# Design review: a nanobody against a YlxR domain-containing protein

The starting design is a 118-residue nanobody that sets all three CDR loops against a YlxR domain-containing protein. Structures and changes in binding alike are predicted here, not measured.

Target sequence: MKQRKVPLRKCVACHEMMPKKQLIRVVKTPEDEVLIDLTGKKSGRGAYLCGKAACFKLAQKSKALDRALKHSVHPDIYEQLSRDFAAVEEEFLAAQGSVQDE

Starting design: QVQLVESGGGLVQAGGSLRLSCAASRSKSRPITMGWYRQAPGKQRELVADILISGSSYYADSVKGRFTIARDNAKNTAYLQMNSLKPEDTAVYYCNANRLFYGDYELWGQGTQVTVSS

Predicted structure:
């Protein structure tokens, strides 16, 4: 039986269910790299977060990513992810108006 | 109308280098991700490398250490430096850019042939 609904995922920080394309995937690759995956094409264990800066800060404080990925995430990686999330959120918000107008 | 302008590619001997470039030069927004996929004859298209607006990059295992992706956000342009090329790197390389998370604002290039001779 095939489902036609858009797949839902839970944000590991705020625990809300939403379409996965509205979430940012953080993936642990088989090589133990932890990075943002916006295409869904990177291999590995994934965790999903809202694109809001508040959700990333909550996840960082609560170690939600470490639990979801079943992998200790080094402070240097958290620092890089923090910069990645900030840049993505800033551009995402700016792009919504501009892309629609193109 | 926003389009990807691709350049680079061609024929090179094994061990050689090529540099691909891809520009979303008329976009009002900077692409959140830019990257390359490749498709060899008889194979499915596969992700080679991509790079976030922040500069964080990802590489497929088969190219790690040999390829380097970079982007110039002021020009909305990405570059793929391809070193130590092997015959198995032979494929059509497609630039891809995402201006939002998944959805209707994804852009694809027309593709650039890369051929690596033995």

Numbering runs sequentially along each chain, not by an antibody scheme. CDR1 lies along the target helix bearing Glu91 and Ala95. CDR2 spans target Asp84 on that helix, Leu35 and Ile36 on a strand, and Lys42 in a loop. CDR3 covers target Lys21, Ile24, Leu38, Phe92 and Val99. Every replacement below is in the binder, and the residues it is said to touch are the target's. Each mutant is compared with the working design, the best so far.

1. p.Leu100Tyr + p.Asp104Leu. In CDR3, Leu100 rests on target Phe92 and Val99, while Asp104 has no steady partner. The mutant is predicted to be a poorer binder than the working design. Tyr100 keeps only Phe92, and Leu104 gains Leu38 and a backbone hydrogen bond with Lys21. Those gains may not repay the losses, which include binder Lys28's bond to target Glu102.

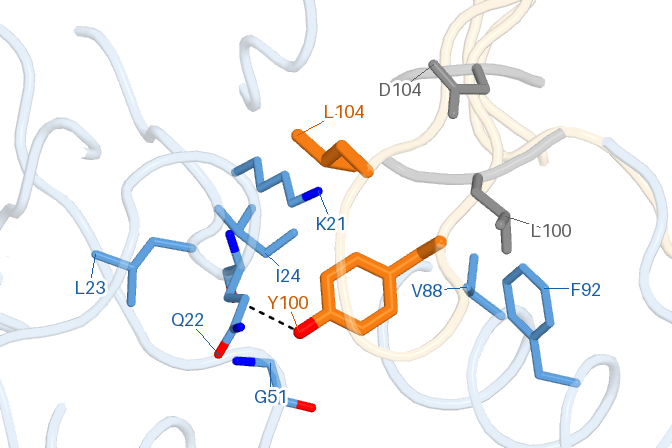
p.Leu100Tyr + p.Asp104Leu, with old side chains in gray, new ones in orange, and target residues including Lys21 and Phe92 in blue. Only one of the repeated predictions is pictured each time, with dashes for its possible hydrogen bonds; some don't hold up in repeat predictions, and the text doesn't count them.

2. p.Thr33Glu + p.Phe101Pro. Thr33 in CDR1 touches target Leu38, and Phe101 in CDR3 sits among Ile24, Leu38, Val88 and Phe92. Predicted binding holds about steady, and the pair is not adopted. The new glutamate still touches Leu38, but the pose shifts and Pro101 meets Gln22, Leu23, Ile24 and Phe85. New CDR2 backbone bonds to target Asp84 may offset the missing aromatic ring.

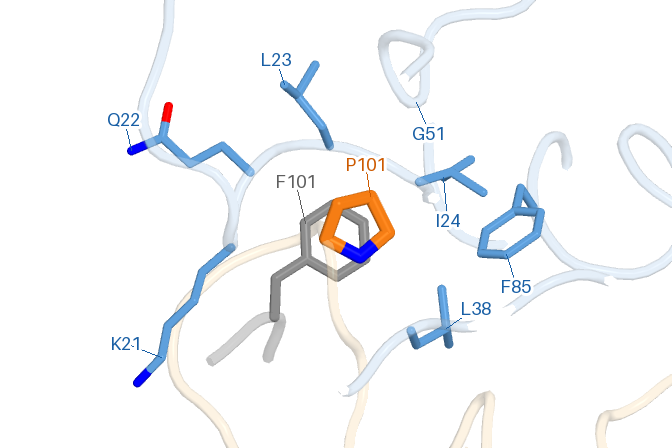
p.Phe101Pro beside target Gln22, Leu23, Ile24 and Phe85.

3. p.Ser54Met + p.Tyr58Phe. In CDR2, Ser54 hydrogen-bonds to target Asp84, and Tyr58 lies against Leu35 and Lys42. In the prediction, this mutant greatly underperforms the working design. No reliable placement emerges. Both replacements remove a hydroxyl, and losing the one that serves Asp84 is a plausible cost.

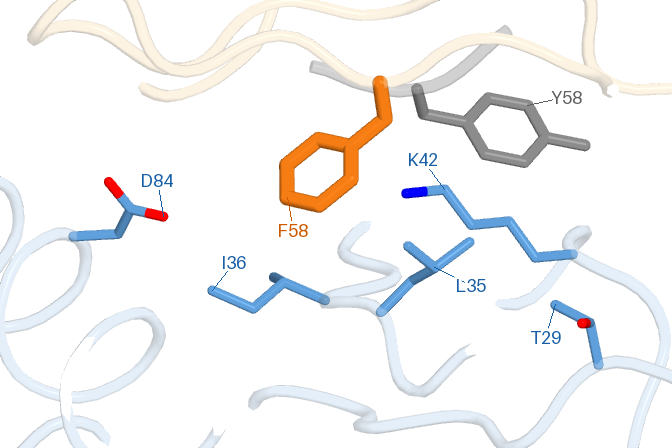
p.Tyr58Phe with target Leu35, Ile36 and Lys42.

4. p.Asp50Ser + p.Tyr58His. Asp50 in CDR2 forms a salt bridge with target Lys42, which Tyr58 also touches. With this pair present, the binder's hold is expected to loosen sharply. Ser50 only grazes Leu38, and His58 scarcely reaches Lys42. The lysine loses its counter-charge and most of its aromatic cover together, which probably explains the drop.

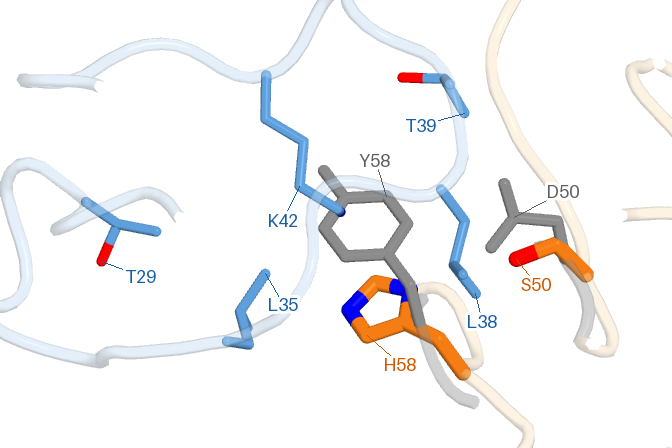
p.Asp50Ser + p.Tyr58His near target Leu35, Leu38 and Lys42.

5. p.Leu52Arg + p.Tyr102Ile. Leu52 in CDR2 nestles against target Ile36, Leu38 and Asp84, while Tyr102 in CDR3 meets Lys21, Leu38 and Thr39. Introducing the pair gives much looser modelled binding. The complex is too uncertain to read, but a long, charged arginine may fit badly between Ile36 and Leu38, even with an acid nearby.

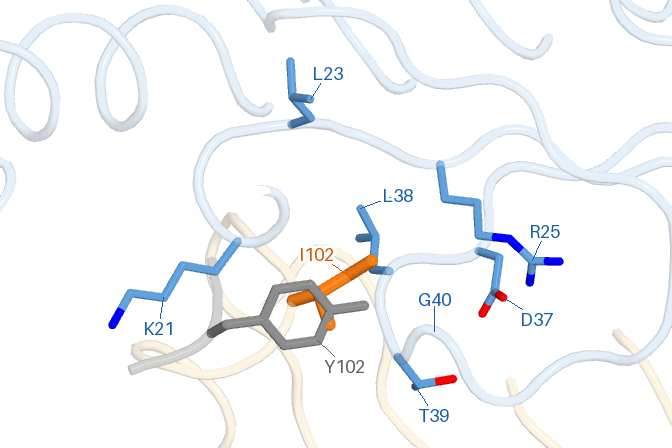
p.Tyr102Ile among target Lys21, Leu38 and Thr39.

6. p.Ser27Ala + p.Tyr58Phe. Ser27 in CDR1 hydrogen-bonds to target Glu102, and Tyr58 covers Leu35 and Lys42. After these replacements, the binder shows a large loss in predicted affinity. It finds no dependable pose. Only hydroxyls are removed, which suggests that at least one matters, though which is unresolved.

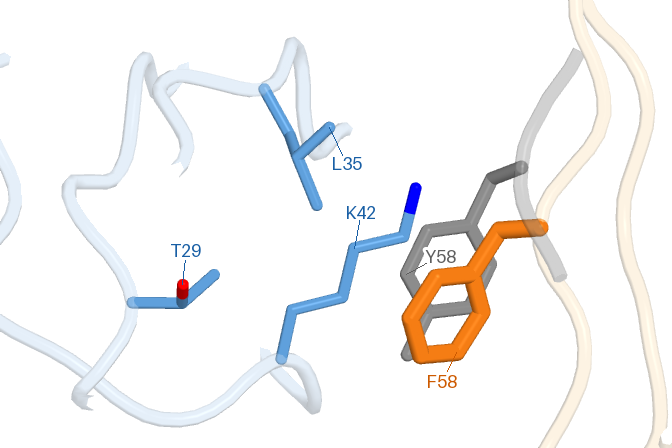
p.Tyr58Phe beside target Thr29, Leu35 and Lys42.

7. p.Arg30Leu + p.Tyr58Ser. Arg30 in CDR1 holds target Glu91 by a salt bridge and a backbone hydrogen bond, while Tyr58 leans on Leu35 and Lys42. This is predicted to be a far poorer binder. Its placement is uncertain, and giving up both a charge pair and a ring's packing surface is a likely cause.

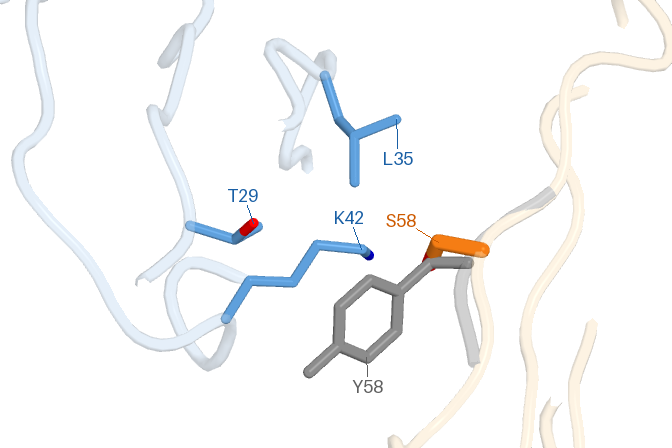
p.Tyr58Ser with target Thr29, Leu35 and Lys42.

8. p.Leu52Trp + p.Leu100Phe. Leu52 contacts target Ile36, Leu38 and Asp84, and Leu100 contacts Phe92 and Val99. Computed binding deteriorates severely. No trustworthy pose results. Both side chains remain hydrophobic, so the trouble may lie in fitting rigid rings where leucines sit.

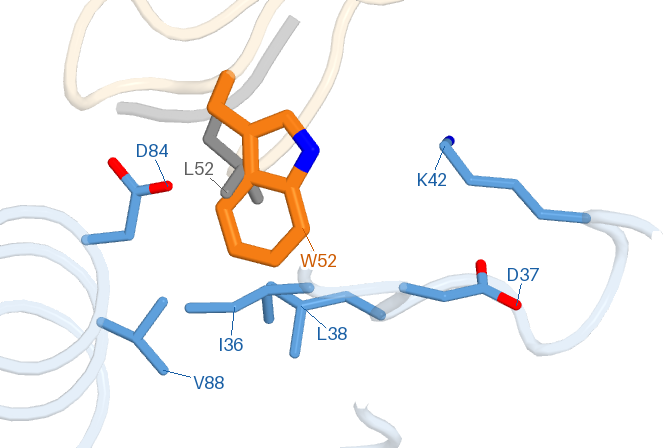
p.Leu52Trp among target Ile36, Leu38 and Asp84.

9. p.Arg99Lys + p.Tyr102Pro. Arg99 in CDR3 touches target Val99 and forms a salt bridge with target Glu102, while binder Tyr102 meets Lys21, Leu38 and Thr39. The mutant is predicted to underperform the working design. Neither new residue keeps a steady contact. Lysine preserves the charge but perhaps lacks the reach, and proline offers neither an aromatic face nor a backbone NH.

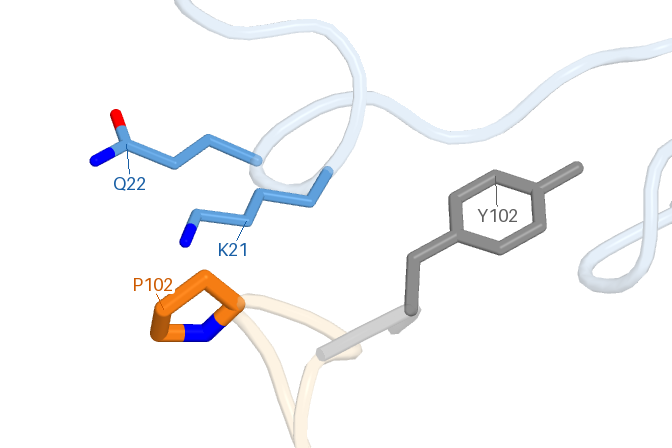
p.Tyr102Pro near target Lys21 and Gln22, with the old binder laid onto the new pose.

10. p.Ser29Arg + p.Ile32Leu. In CDR1, Ser29 touches target Ala95, and Ile32 lies against Leu38, Val88, Glu91 and Phe92. With both in place, the binder's hold is expected to tighten, and this mutant becomes the working design. Arg29 stretches across Ala94, Ala95 and Ser98, hydrogen-bonding to Ser98 and the Ala94 backbone. Leu32 keeps just Leu38 and Glu91, while binder Glu106 gains a salt bridge with target Lys41. The added polar contacts may drive the gain, but neither replacement is tested alone.

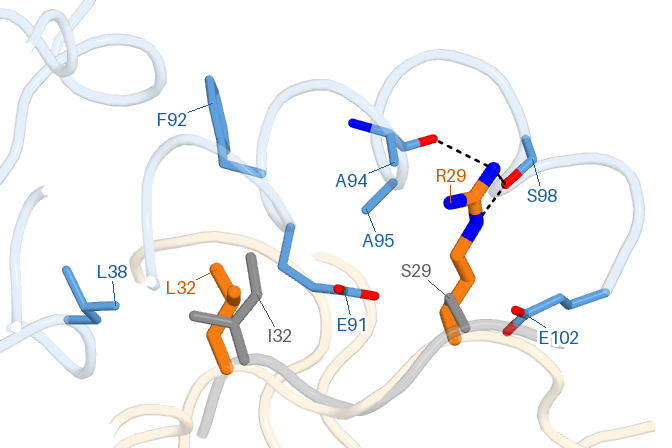
p.Ser29Arg + p.Ile32Leu with target Leu38, Glu91, Ala94, Ala95 and Ser98.

11. p.Ser56Ile + p.Tyr105Val. Ser56 in CDR2 hydrogen-bonds to target Gln80 and Asp84, and Tyr105 in CDR3 rests on Val99. If we introduce these, we see much looser predicted binding. No settled pose appears. An isoleucine side chain cannot supply serine's hydrogen bonds, which plausibly contributes.

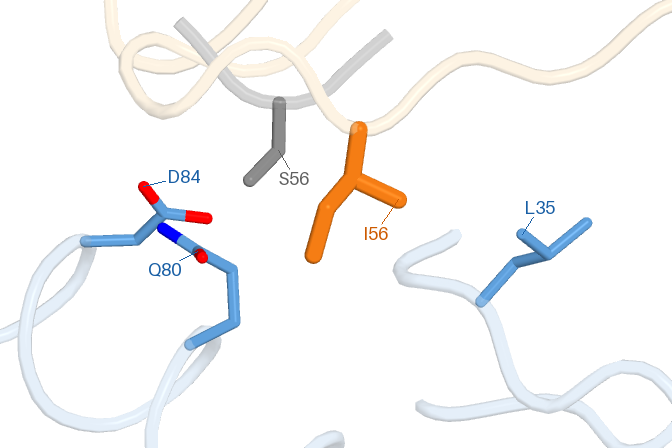
p.Ser56Ile beside target Leu35, Gln80 and Asp84.

12. p.Arg29Leu + p.Phe101His. Arg29 bonds to target Ala94 and Ser98, while Phe101 sits among Leu23, Ile24, Leu38, Val88 and Phe92. The result is a loss in computed affinity. Leu29 touches Ala95, Ser98 and Glu102 without hydrogen bonds, and His101 merely brushes its neighbours. The missing bonds and a polar ring on a hydrophobic patch could each be responsible.

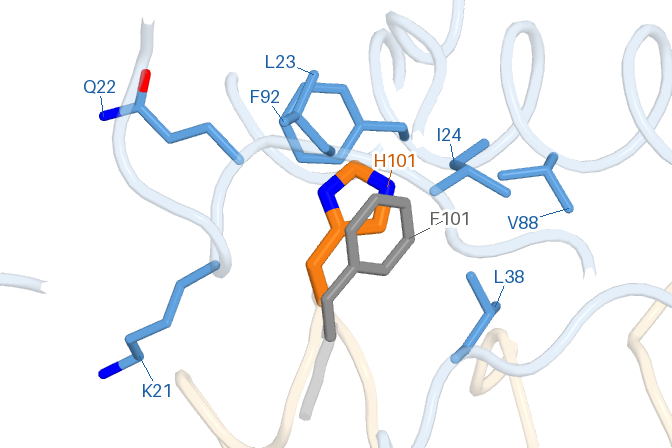
p.Phe101His among target Ile24, Leu38, Val88 and Phe92.

13. p.Thr33Met + p.Ser56Leu. Thr33 now only skims target Leu38 and Thr39, whereas Ser56 bonds to Gln80 and Asp84. The prediction is a far poorer binder than the working design. There is no reliable structure to inspect, but a hydrocarbon side chain at binder position 56 presumably leaves those polar partners unsatisfied.

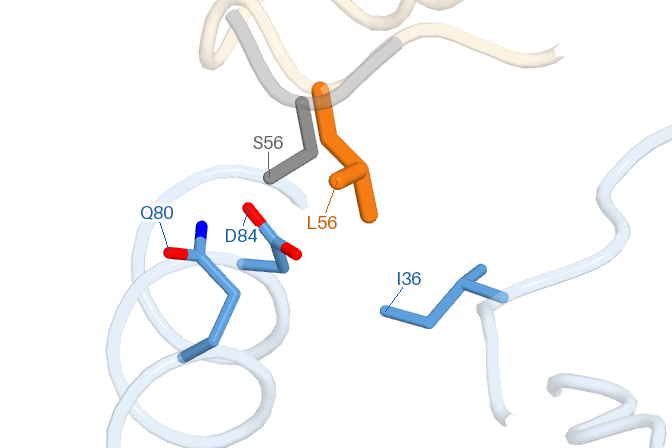
p.Ser56Leu near target Ile36, Gln80 and Asp84.

14. p.Thr33Phe + p.Tyr102Gly. Thr33 lightly contacts target Leu38 and Thr39. Tyr102 now lies against Lys20, Lys21 and Gly40 and hydrogen-bonds to the backbones of Leu23, Arg25 and Leu38. Modelled binding deteriorates steeply. Phe33 settles on Leu38 and Thr39, but Gly102 makes only a backbone bond with Lys21, and binder Arg29 loses its hydrogen bonds. Removing the tyrosine's network probably outweighs the added packing.

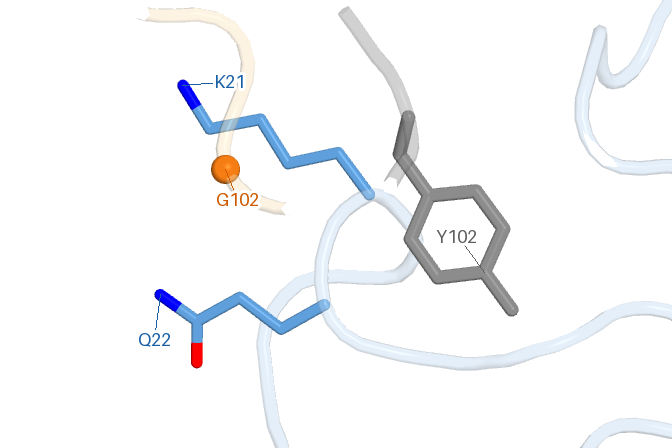
p.Tyr102Gly near target Lys21 and Gln22, with the old binder overlaid on the new pose.

15. p.Asp50Ser + p.Asn98Leu. Asp50 pairs with target Lys42, and Asn98 in CDR3 hardly reaches Thr39. This mutant is predicted to underperform the working design by a wide margin. It cannot be placed with confidence. Loss of the salt bridge, shared with mutant 4, is the simplest suspect.

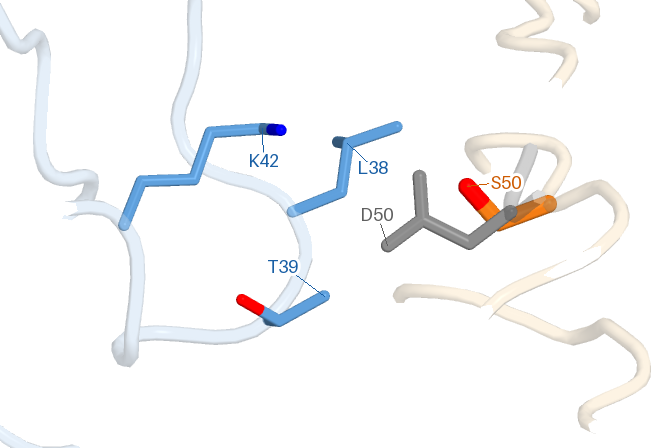
p.Asp50Ser with target Leu38, Thr39 and Lys42.

16. p.Ser56Tyr + p.Phe101Ile. Ser56 bonds to target Gln80 and Asp84, and Phe101 covers the patch around Ile24 and Val88. Given these replacements, the modelled hold loosens greatly. Tyr56 touches both of serine's partners but bonds to neither, suggesting that a hydroxyl helps only at the proper distance. Ile101 contacts Lys21, Leu38 and Phe92 but gives up Leu23, Ile24 and Val88, which may add to the cost.

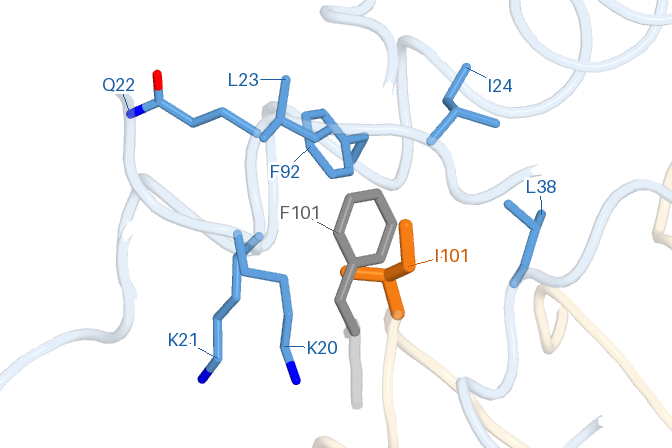
p.Phe101Ile among target Lys21, Ile24, Leu38 and Phe92.

17. p.Asn98Lys + p.Tyr105Thr. Asn98 grazes target Thr39, and Tyr105 lies on Val99. Introducing the pair gives far looser computed binding. The pose shifts, with Lys98 against Leu38 and Thr39 and Thr105 against Lys21. Binder Arg29 loses its hydrogen bonds and binder Ile53 leaves target Val88, so these CDR3 changes seem to unsettle the other loops.

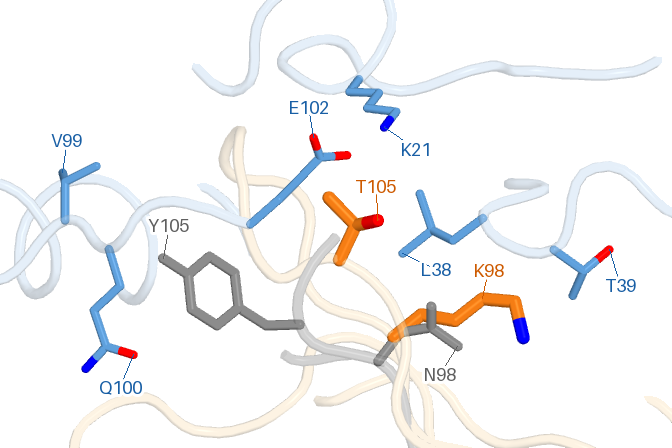
p.Asn98Lys + p.Tyr105Thr with target Lys21, Leu38, Thr39 and Val99.

18. p.Leu52Tyr + p.Gly103Arg. Leu52 fits against target Ile36, Leu38 and Asp84, while Gly103 in CDR3 just skims Thr39. After the change, predicted affinity falls heavily. Tyr52 hydrogen-bonds to Lys42 and the Ile36 backbone but leaves Leu38, and Arg103 finds no steady partner. The binder shifts, taking its Arg29 off target Ala94 and Ala95. The larger ring may win local bonds at the expense of overall fit.

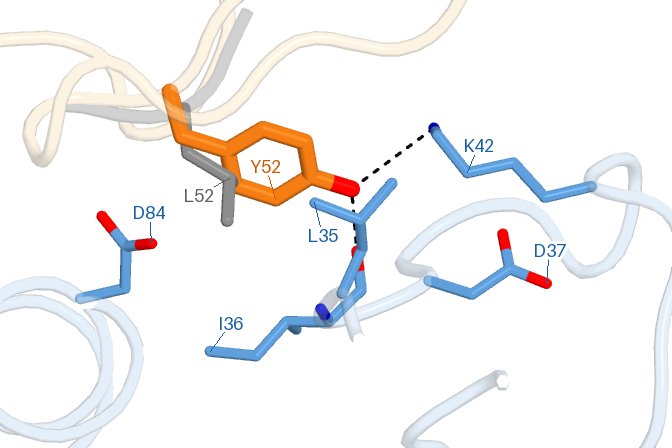
p.Leu52Tyr near target Ile36, Lys42 and Asp84, with the old binder laid onto the new pose.

19. p.Leu52Ile + p.Gly103Glu. Leu52 again starts against target Ile36, Leu38 and Asp84, with Gly103 grazing Thr39. This is predicted to be a better binder, and it becomes the working design. Ile52 keeps the same partners, and Glu103 has no steady contact. Binder Tyr102 regains target Thr39 but loses its bond to Arg25. The contacts do not explain the gain, though extra negative charge might suit this lysine-rich part of the target.

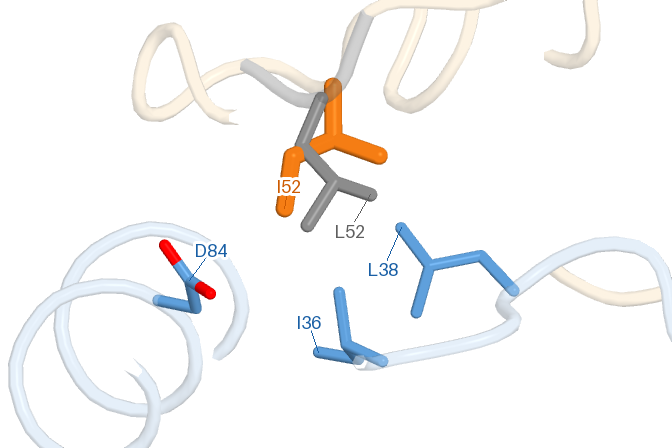
p.Leu52Ile among target Ile36, Leu38 and Asp84.

The best design overall is mutant 19, which carries p.Ser29Arg + p.Ile32Leu + p.Leu52Ile + p.Gly103Glu. It is predicted to bind far better than the starting design, with a confidently modelled interface.

Final design: QVQLVESGGGLVQAGGSLRLSCAASRSKRRPLTMGWYRQAPGKQRELVADIIISGSSYYADSVKGRFTIARDNAKNTAYLQMNSLKPEDTAVYYCNANRLFYEDYELWGQGTQVTVSS

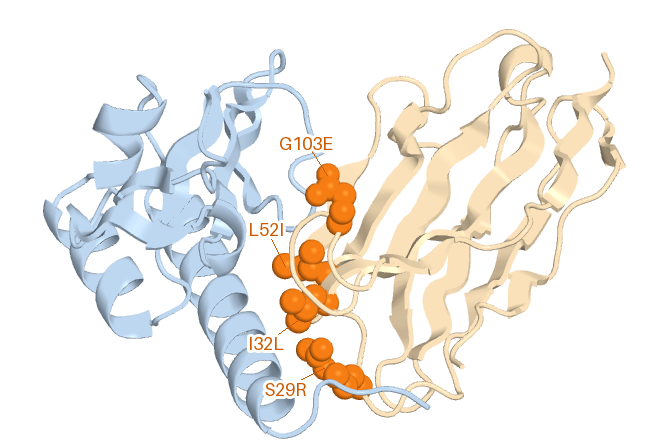
The whole final complex, with the target pale blue, the binder pale orange and side chains that differ from the start as orange spheres.

Because replacements always come in pairs, the needs of single positions are inferences. The predictions favor a hydrophobic centre over target Ile24, Ile36, Leu38, Val88 and Phe92, supplied by binder Ile52, Ile53, Leu100 and Phe101. Position 52 appears to need a medium-sized aliphatic side chain. Phenylalanine is the safest choice at 101, where only a proline mutant with a shifted pose keeps pace.

Around that centre, the predictions favor keeping binder Asp50 and Tyr58 against target Lys42, small hydroxyl side chains at binder positions 54 and 56 for target Asp84, binder Arg30 opposite target Glu91, and binder Tyr102 bonded to the target backbone. Binder Arg29 and Leu32 are favored together, although the arginine retains only its contact with target Ala95 in the final model. An acidic CDR3 also seems to suit, with its Asp104 and Glu106 pairing with target Lys21 and Lys41. The changes to avoid, on these predictions, are aromatic rings or arginine at binder position 52, bulk at 56, loss of the acid at 50, and giving up tyrosine at 58 or 102.